# Reading a minibinder interface with a rhodanese domain

The target was a rhodanese domain-containing protein from Aphidomorpha, the aphids and their relatives, and the sequence shown may be one domain of it. Its binding site was built from helices and loops rich in charged side chains.

Target sequence: MIMSVYENVDYDCLLAKMDRKSFVIDVRECHELAATGSLPNSINIPLGELENDLNLPTDVFKEKYKVPKPDKENDEIVFSCARGNRSRRAAEIAFKLDYKKLYNYTGGWIEWSVKYPST

Starting minibinder, 83 residues: QSYVEELKELLKNMPEYRNAMLEAAEAAAKYNGTVYIKDDLLYVKANGNIYIYDTPPGISEEEFLQLLQKTVEEGKKEYKKQQ

In silico complex, binder last:
């Protein structure tokens, strides 16, 4: 059986995965999030740092990001960026590192900012 | 007159891309870095890191990269004058 590298998800699927406490990793550069805001309960790992940081020891990762490091076998990871291009590349990186449950939020921040209710 | 102003004008109707590209050019200029495009993504090697951005849609990647590289080189010269 040919194993898929990742699954593309839309806005509604992202909401369902957030309800299930899936990891959400925004791979934009930090100043982009400072300018726009971020997805709820997401962490930011810029794309150029992702491979190195997913290879950190679990205690170092937790100290840096203040959440547990995702388990390669059991934890779902949704990658997000501005419009789905960088996050697709992030999913490919994580796949090469043997993460098994990978998702790409194709709409990214551009879609999120339009659809998600603001206060 | 400057390439910074030309870059701002090119991206005037895309403020998120404009802001990201100005930050990218400043970082590359400040840290004597380089910029290049690979697989529709902009890479900025600076400060011992690689920063990765989307390229602006609807603009020739060749034209955009050429202008961005000129902007970075102009900025490097400005940082040298502060010596």
């Amino acid at each position: 059986m040919i194993m898929s590298v990742y699954e593309n998800v839309d806005y509604d699927c992202l909401l369902a995965k957030m309800d299930r406490k899936s990891f959400v990793i925004d791979v934009r550069e930090c100043h982009e999030l400072a300018a726009t805001g971020s997805l709820p309960n997401s962490i930011n790992i810029p794309l150029g740092e992702l491979e190195n940081d997913l290879n950190l020891p679990t205690d170092v990762f937790k100290e840096k990001y203040k959440v547990p490091k995702p388990d390669k076998e059991n934890d779902e990871i949704v990658f997000s960026c501005a419009r789905g291009n960088r996050s697709r590349r992030a999913a490919e990186i994580a796949f090469k590192l043997d993460y098994k449950k990978l998702y790409n939020y194709t709409g990214g921040w551009i879609e999120w900012s339009v659809k998600y209710p603001s206060t | 007159q400057s390439y910074v102003e030309e870059l701002k004008e090119l991206l005037k109707n895309m403020p998120e891309y404009r802001n990201a590209m100005l930050e990218a050019a400043e970082a590359a200029a400040k840290y004597n870095g380089t910029v290049y495009i690979k697989d529709d993504l902009l890479y900025v090697k600076a400060n011992g890191n690689i920063y990765i951005y989307d390229t602006p849609p609807g603009i020739s990647e060749e034209e955009f990269l050429q202008l961005l590289q000129k902007t970075v080189e102009e900025g490097k010269k400005e940082y040298k004058k502060q010596q």

The site included the target's basic Arg28, Arg83, Arg86 and Arg89, acidic Glu29 and Glu32, polar His31, Thr36 and Asn85, and hydrophobic Leu47, Ala82, Trp109 and Ile110. The binder faced it with its second helix, its second and third strands, and nearby loops.

All complexes were computer models, and all binding outcomes were predicted from them rather than measured. Each variant added one mutation to the running best, initially the starting design, and was compared with it.

## The third strand and its surroundings

D39T replaced the binder's Asp39, a loop residue that formed a salt bridge with target Arg89. Relative to the running best, it greatly weakened the predicted association. The variant could not be placed reliably on the target. Neutral threonine cannot form a salt bridge, so the lost charge was a plausible cause.

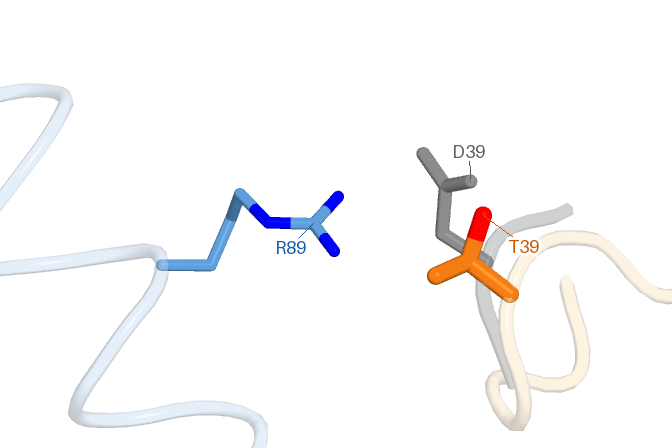
D39T laid onto the earlier design's pose near target Arg89, with the old side chain gray, the new one orange and the target's residue blue. These views use one predicted model apiece and draw its polar contacts as dashes; the discussion ignores those that don't recur across predictions.

Y53F removed the hydroxyl from binder Tyr53, which lay in the third strand against target Glu29, His31 and Glu32 and hydrogen-bonded to His31. After this mutation, the binder was predicted to bind far more loosely. No dependable bound arrangement emerged. Since phenylalanine retains the ring, the hydroxyl was probably what suited tyrosine to this polar patch.

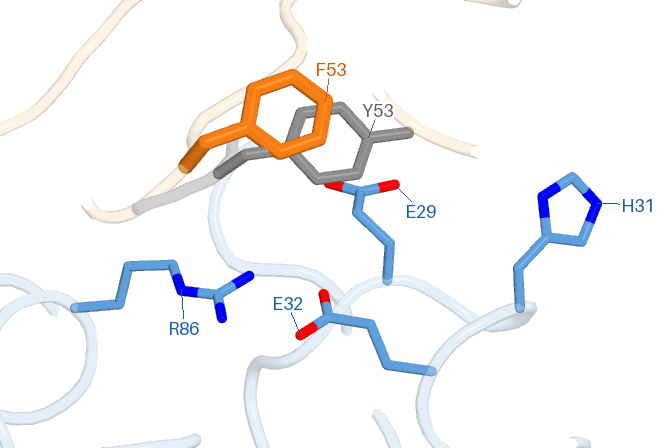
Y53F with target Glu29, His31, Glu32 and Arg86.

D40T changed the binder's loop residue Asp40, which only grazed target Asn85. In comparison to the running best, the variant showed about the same computed affinity. Thr40 made a hydrogen bond to Asn85, but the mutation was not kept. A hydrogen bond at the rim of an interface may add little because it replaces one to water.

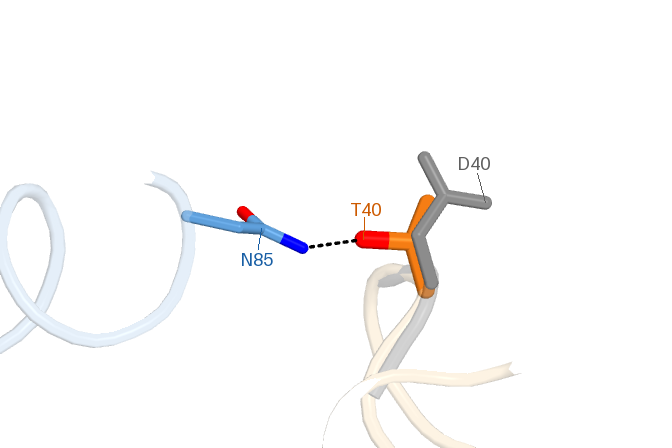
D40T beside target Asn85.

D54G stripped the side chain from binder Asp54, just past the third strand, which rested on target Arg83 and formed salt bridges with Arg83 and Arg86. The variant lost much of its predicted affinity. Its position on the target became uncertain. Glycine offered the arginines no countercharge and may also have loosened the loop.

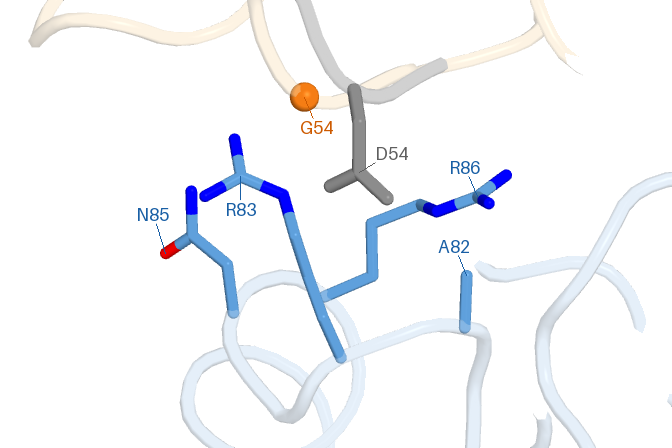
D54G laid onto the earlier design's pose, with target Ala82, Arg83, Asn85 and Arg86.

I52T altered binder Ile52 in the third strand, whose backbone hydrogen-bonded to target Glu29 and Arg86 while its side chain pressed against Leu47 and Arg86. With this mutation, the binder was expected to bind far worse. Thr52 kept the backbone bonds and the Leu47 contact but no longer packed against Arg86. Elsewhere, binder Glu23 gained a hydrogen bond to target His31, and binder Tyr53 lost contact with target Glu32. The smaller, more polar side chain probably covered the nonpolar surface less well.

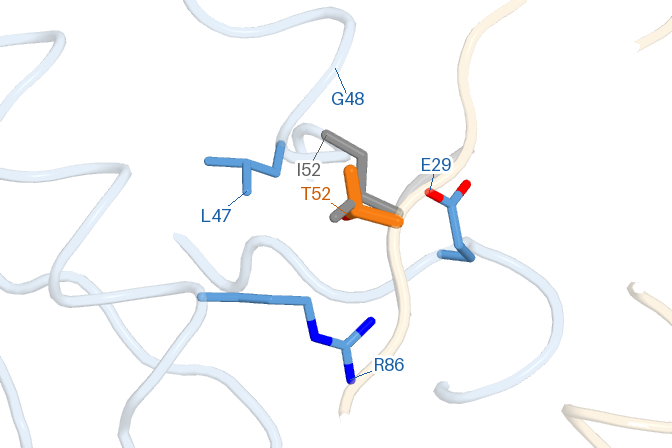
I52T with target Glu29, Leu47, Gly48 and Arg86.

L41V shortened binder Leu41, which reached from the second strand to lie against target Arg86. Relative to the running best, it sharply weakened the modelled association. No trustworthy pose was obtained. Valine is also hydrophobic, so the likely problem was shape: it may have fallen short of the arginine's nonpolar stem.

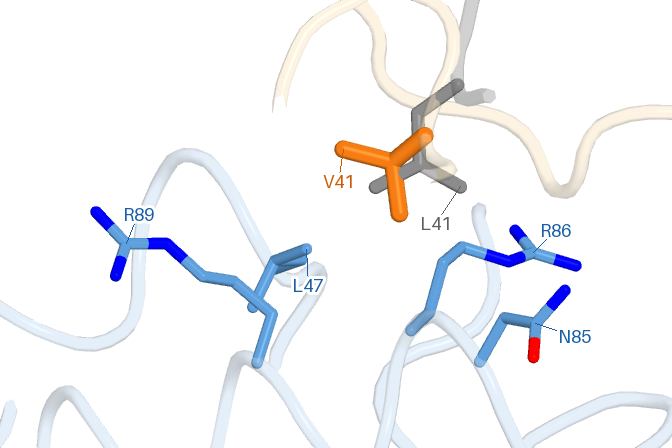
L41V with target Leu47, Asn85, Arg86 and Arg89.

## The second helix opposite target His31

E23T replaced binder Glu23, which leaned on target His31 from the second helix. After this mutation, the binder was predicted to bind tighter, and the variant became the running best. Thr23 also touched His31, so the contacts alone did not explain the gain. One possibility was that threonine preserved the packing while removing a negative charge near target Glu29 and Glu32.

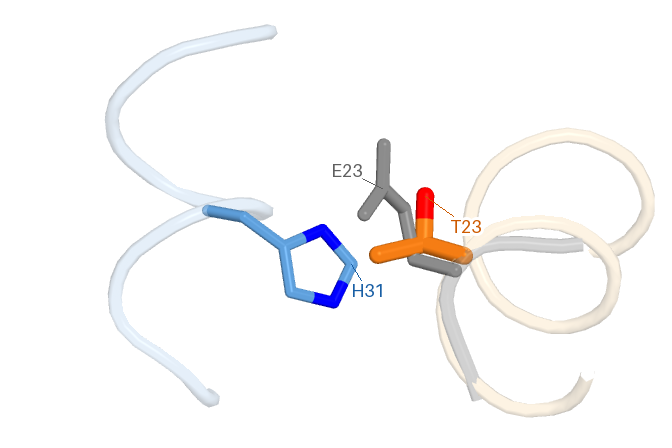
E23T beside target His31.

T23G then removed the binder's new threonine side chain from its place against target His31. In comparison to the running best, the variant showed a loss of predicted affinity, and Thr23 stayed. Gly23 made no lasting contact with the target. Both the missing packing and glycine's tendency to destabilize helices could have contributed.

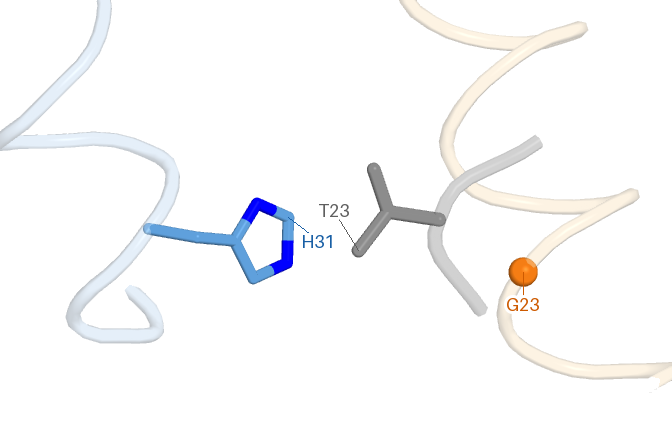
T23G beside target His31.

## The flanking loops and helix position 16

D40N exchanged binder Asp40, in faint contact with target Asn85, for its neutral amide counterpart. The variant roughly kept its computed affinity and was not carried forward. Asn40 brushed Asn85 just as lightly, which suggested that charge mattered little here.

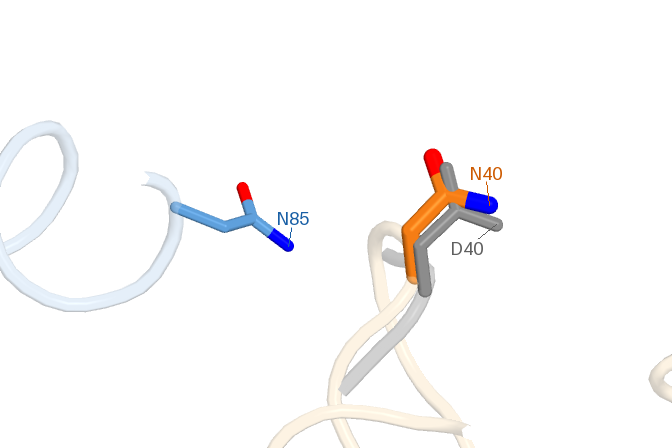
D40N beside target Asn85.

P57Y put an aromatic ring in place of binder Pro57, a loop residue that scarcely reached target Arg83. With this mutation, the binder was expected to bind about equally well, and proline was retained. Tyr57 also made only glancing contact. Tyrosine can stack against arginine, but this loop apparently did not position it to do so.

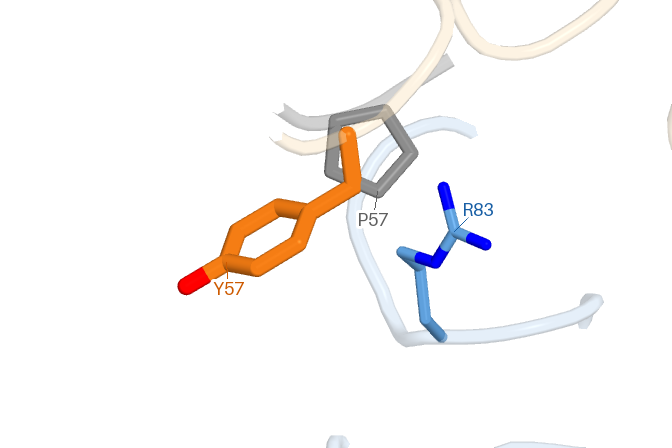
P57Y beside target Arg83.

E16Y put the same ring in place of binder Glu16, a second-helix residue that only skimmed target Ile110. Relative to the running best, it strengthened the predicted association, and it was carried forward with Thr23. Tyr16 hydrogen-bonded to target Arg28 and Glu32 and packed against Thr36, Ala82 and Trp109. Tyrosine probably suited this mixed patch because its ring could cover nonpolar surface while its hydroxyl reached charged partners.

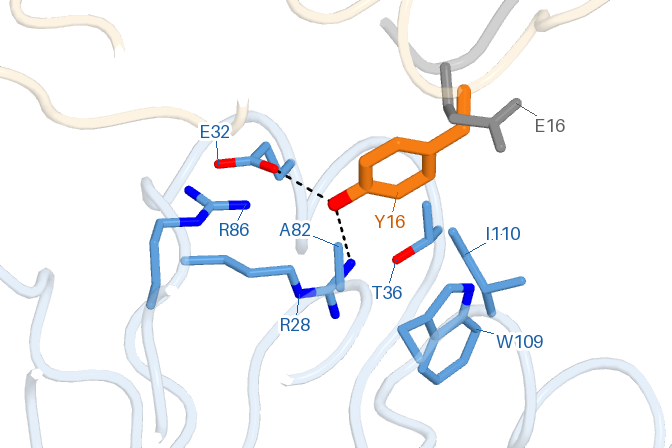
E16Y with target Arg28, Glu32, Thr36, Ala82, Arg86, Trp109 and Ile110.

D40G removed the side chain of binder Asp40, still at the fringe of target Asn85. After this mutation, the binder was predicted to bind much as before, and the running best was unchanged. Gly40 had no persistent target contact. Aspartate, threonine, asparagine and glycine had all fared alike, so this side chain seemed to contribute little.

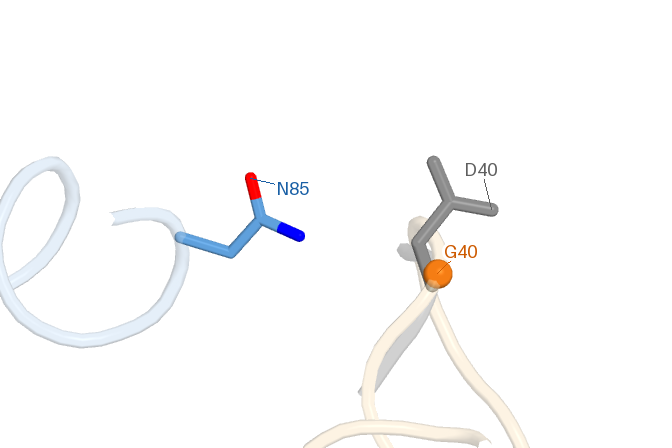
D40G beside target Asn85.

Y16H substituted another aromatic residue for binder Tyr16, which bonded to target Arg28 and Glu32 and lay against Thr36, Ala82 and Trp109. In comparison to the running best, the variant showed a large loss of modelled affinity. His16 retained only a slight touch on Thr36. Its shorter, more polar side chain probably could neither fill the space nor reach the partners of the tyrosine hydroxyl.

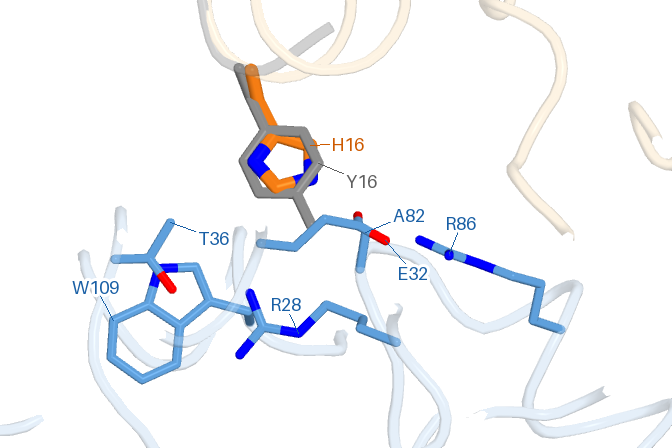
Y16H with target Arg28, Glu32, Thr36, Ala82, Arg86 and Trp109.

## The third strand and the adjoining loop

D54P placed proline where binder Asp54 had packed against target Arg83 and paired with the charges of Arg83 and Arg86. The variant lost a great deal of predicted affinity. It had no reliable placement on the target. Flexible glycine and rigid proline had both fared poorly here, which pointed to the missing carboxylate as the shared cause, although either could also have disturbed the loop.

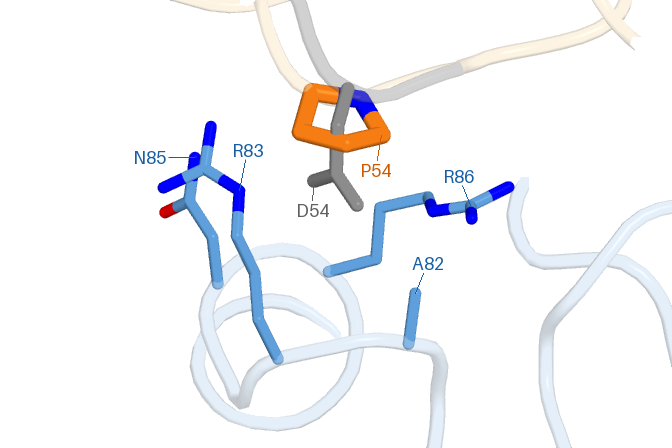
D54P laid onto the earlier design's pose, with target Ala82, Arg83, Asn85 and Arg86.

I52A trimmed binder Ile52, which in the running best touched target Leu47 and made backbone hydrogen bonds to Glu29 and Arg86. With this mutation, the binder was expected to bind much worse. Ala52 kept all those partners, so the contacts did not account for the drop. Together with I52T, the result suggested a need for hydrophobic bulk, either to bury target surface or to support the binder's own fold.

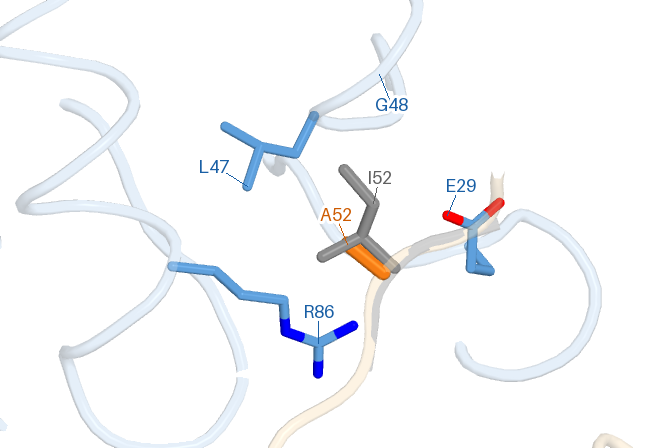
I52A with target Glu29, Leu47, Gly48 and Arg86.

Y53F was made again, now alongside Tyr16 and Thr23, with binder Tyr53 still lying against target Glu29, His31 and Glu32 and hydrogen-bonding to His31. Relative to the running best, it greatly weakened the computed association. Once more the bound arrangement was uncertain. The gains in the helix apparently could not make up for the missing hydroxyl.

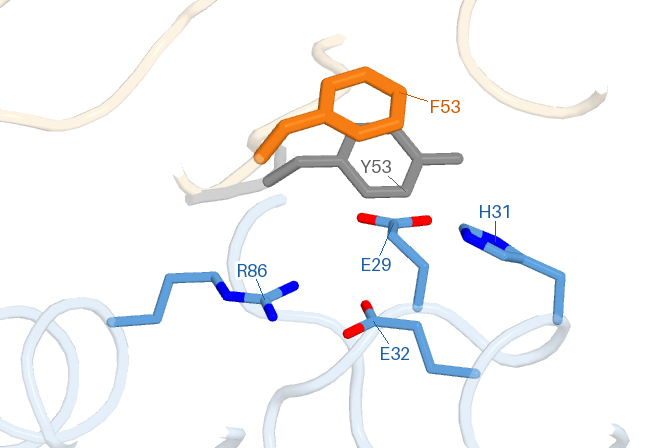
Y53F with target Glu29, His31, Glu32 and Arg86.

## The whole interface

The best design overall carried E16Y/E23T. It was predicted to bind far better than the starting design, and its interface was modelled with confidence.

Final sequence: QSYVEELKELLKNMPYYRNAMLTAAEAAAKYNGTVYIKDDLLYVKANGNIYIYDTPPGISEEEFLQLLQKTVEEGKKEYKKQQ

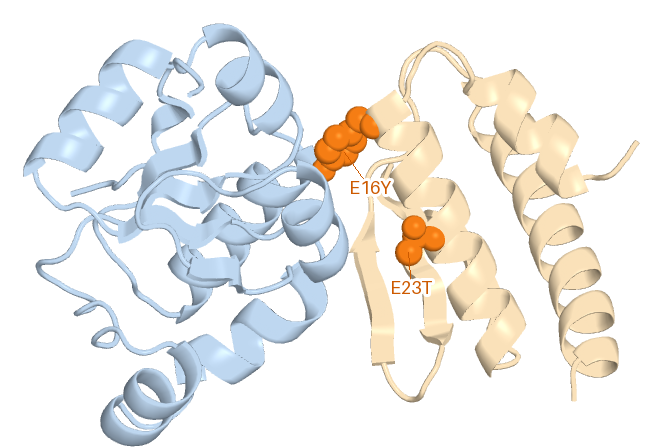
The whole final complex, with the target pale blue, the binder pale orange and the side chains changed by E16Y/E23T as orange spheres.

The predictions favored an interface centered on the binder's third strand and the loop after it. Position 52 called for a bulky hydrophobic residue such as isoleucine against target Leu47, with its backbone bonded to Glu29 and Arg86. Position 53 called for tyrosine, hydrogen-bonded to target His31, and position 54 for aspartate, paired with target Arg83 and Arg86.

Nearby, leucine was preferred at binder position 41, where it lay against target Arg86 and Arg89 in the final model. Aspartate was preferred over threonine at 39, although its starting salt bridge to target Arg89 was not among the final contacts. On the helix, the predictions favored tyrosine at 16, spanning the polar and nonpolar patch around target Arg28, Glu32 and Trp109, and threonine at 23 against target His31. Binder positions 40 and 57 tolerated the substitutions tried.

The changes to avoid, according to the predictions, were removing the acids at 39 or 54, shrinking the hydrophobic side chains at 41 or 52, placing glycine at 23, and treating histidine at 16 or phenylalanine at 53 as a stand-in for tyrosine.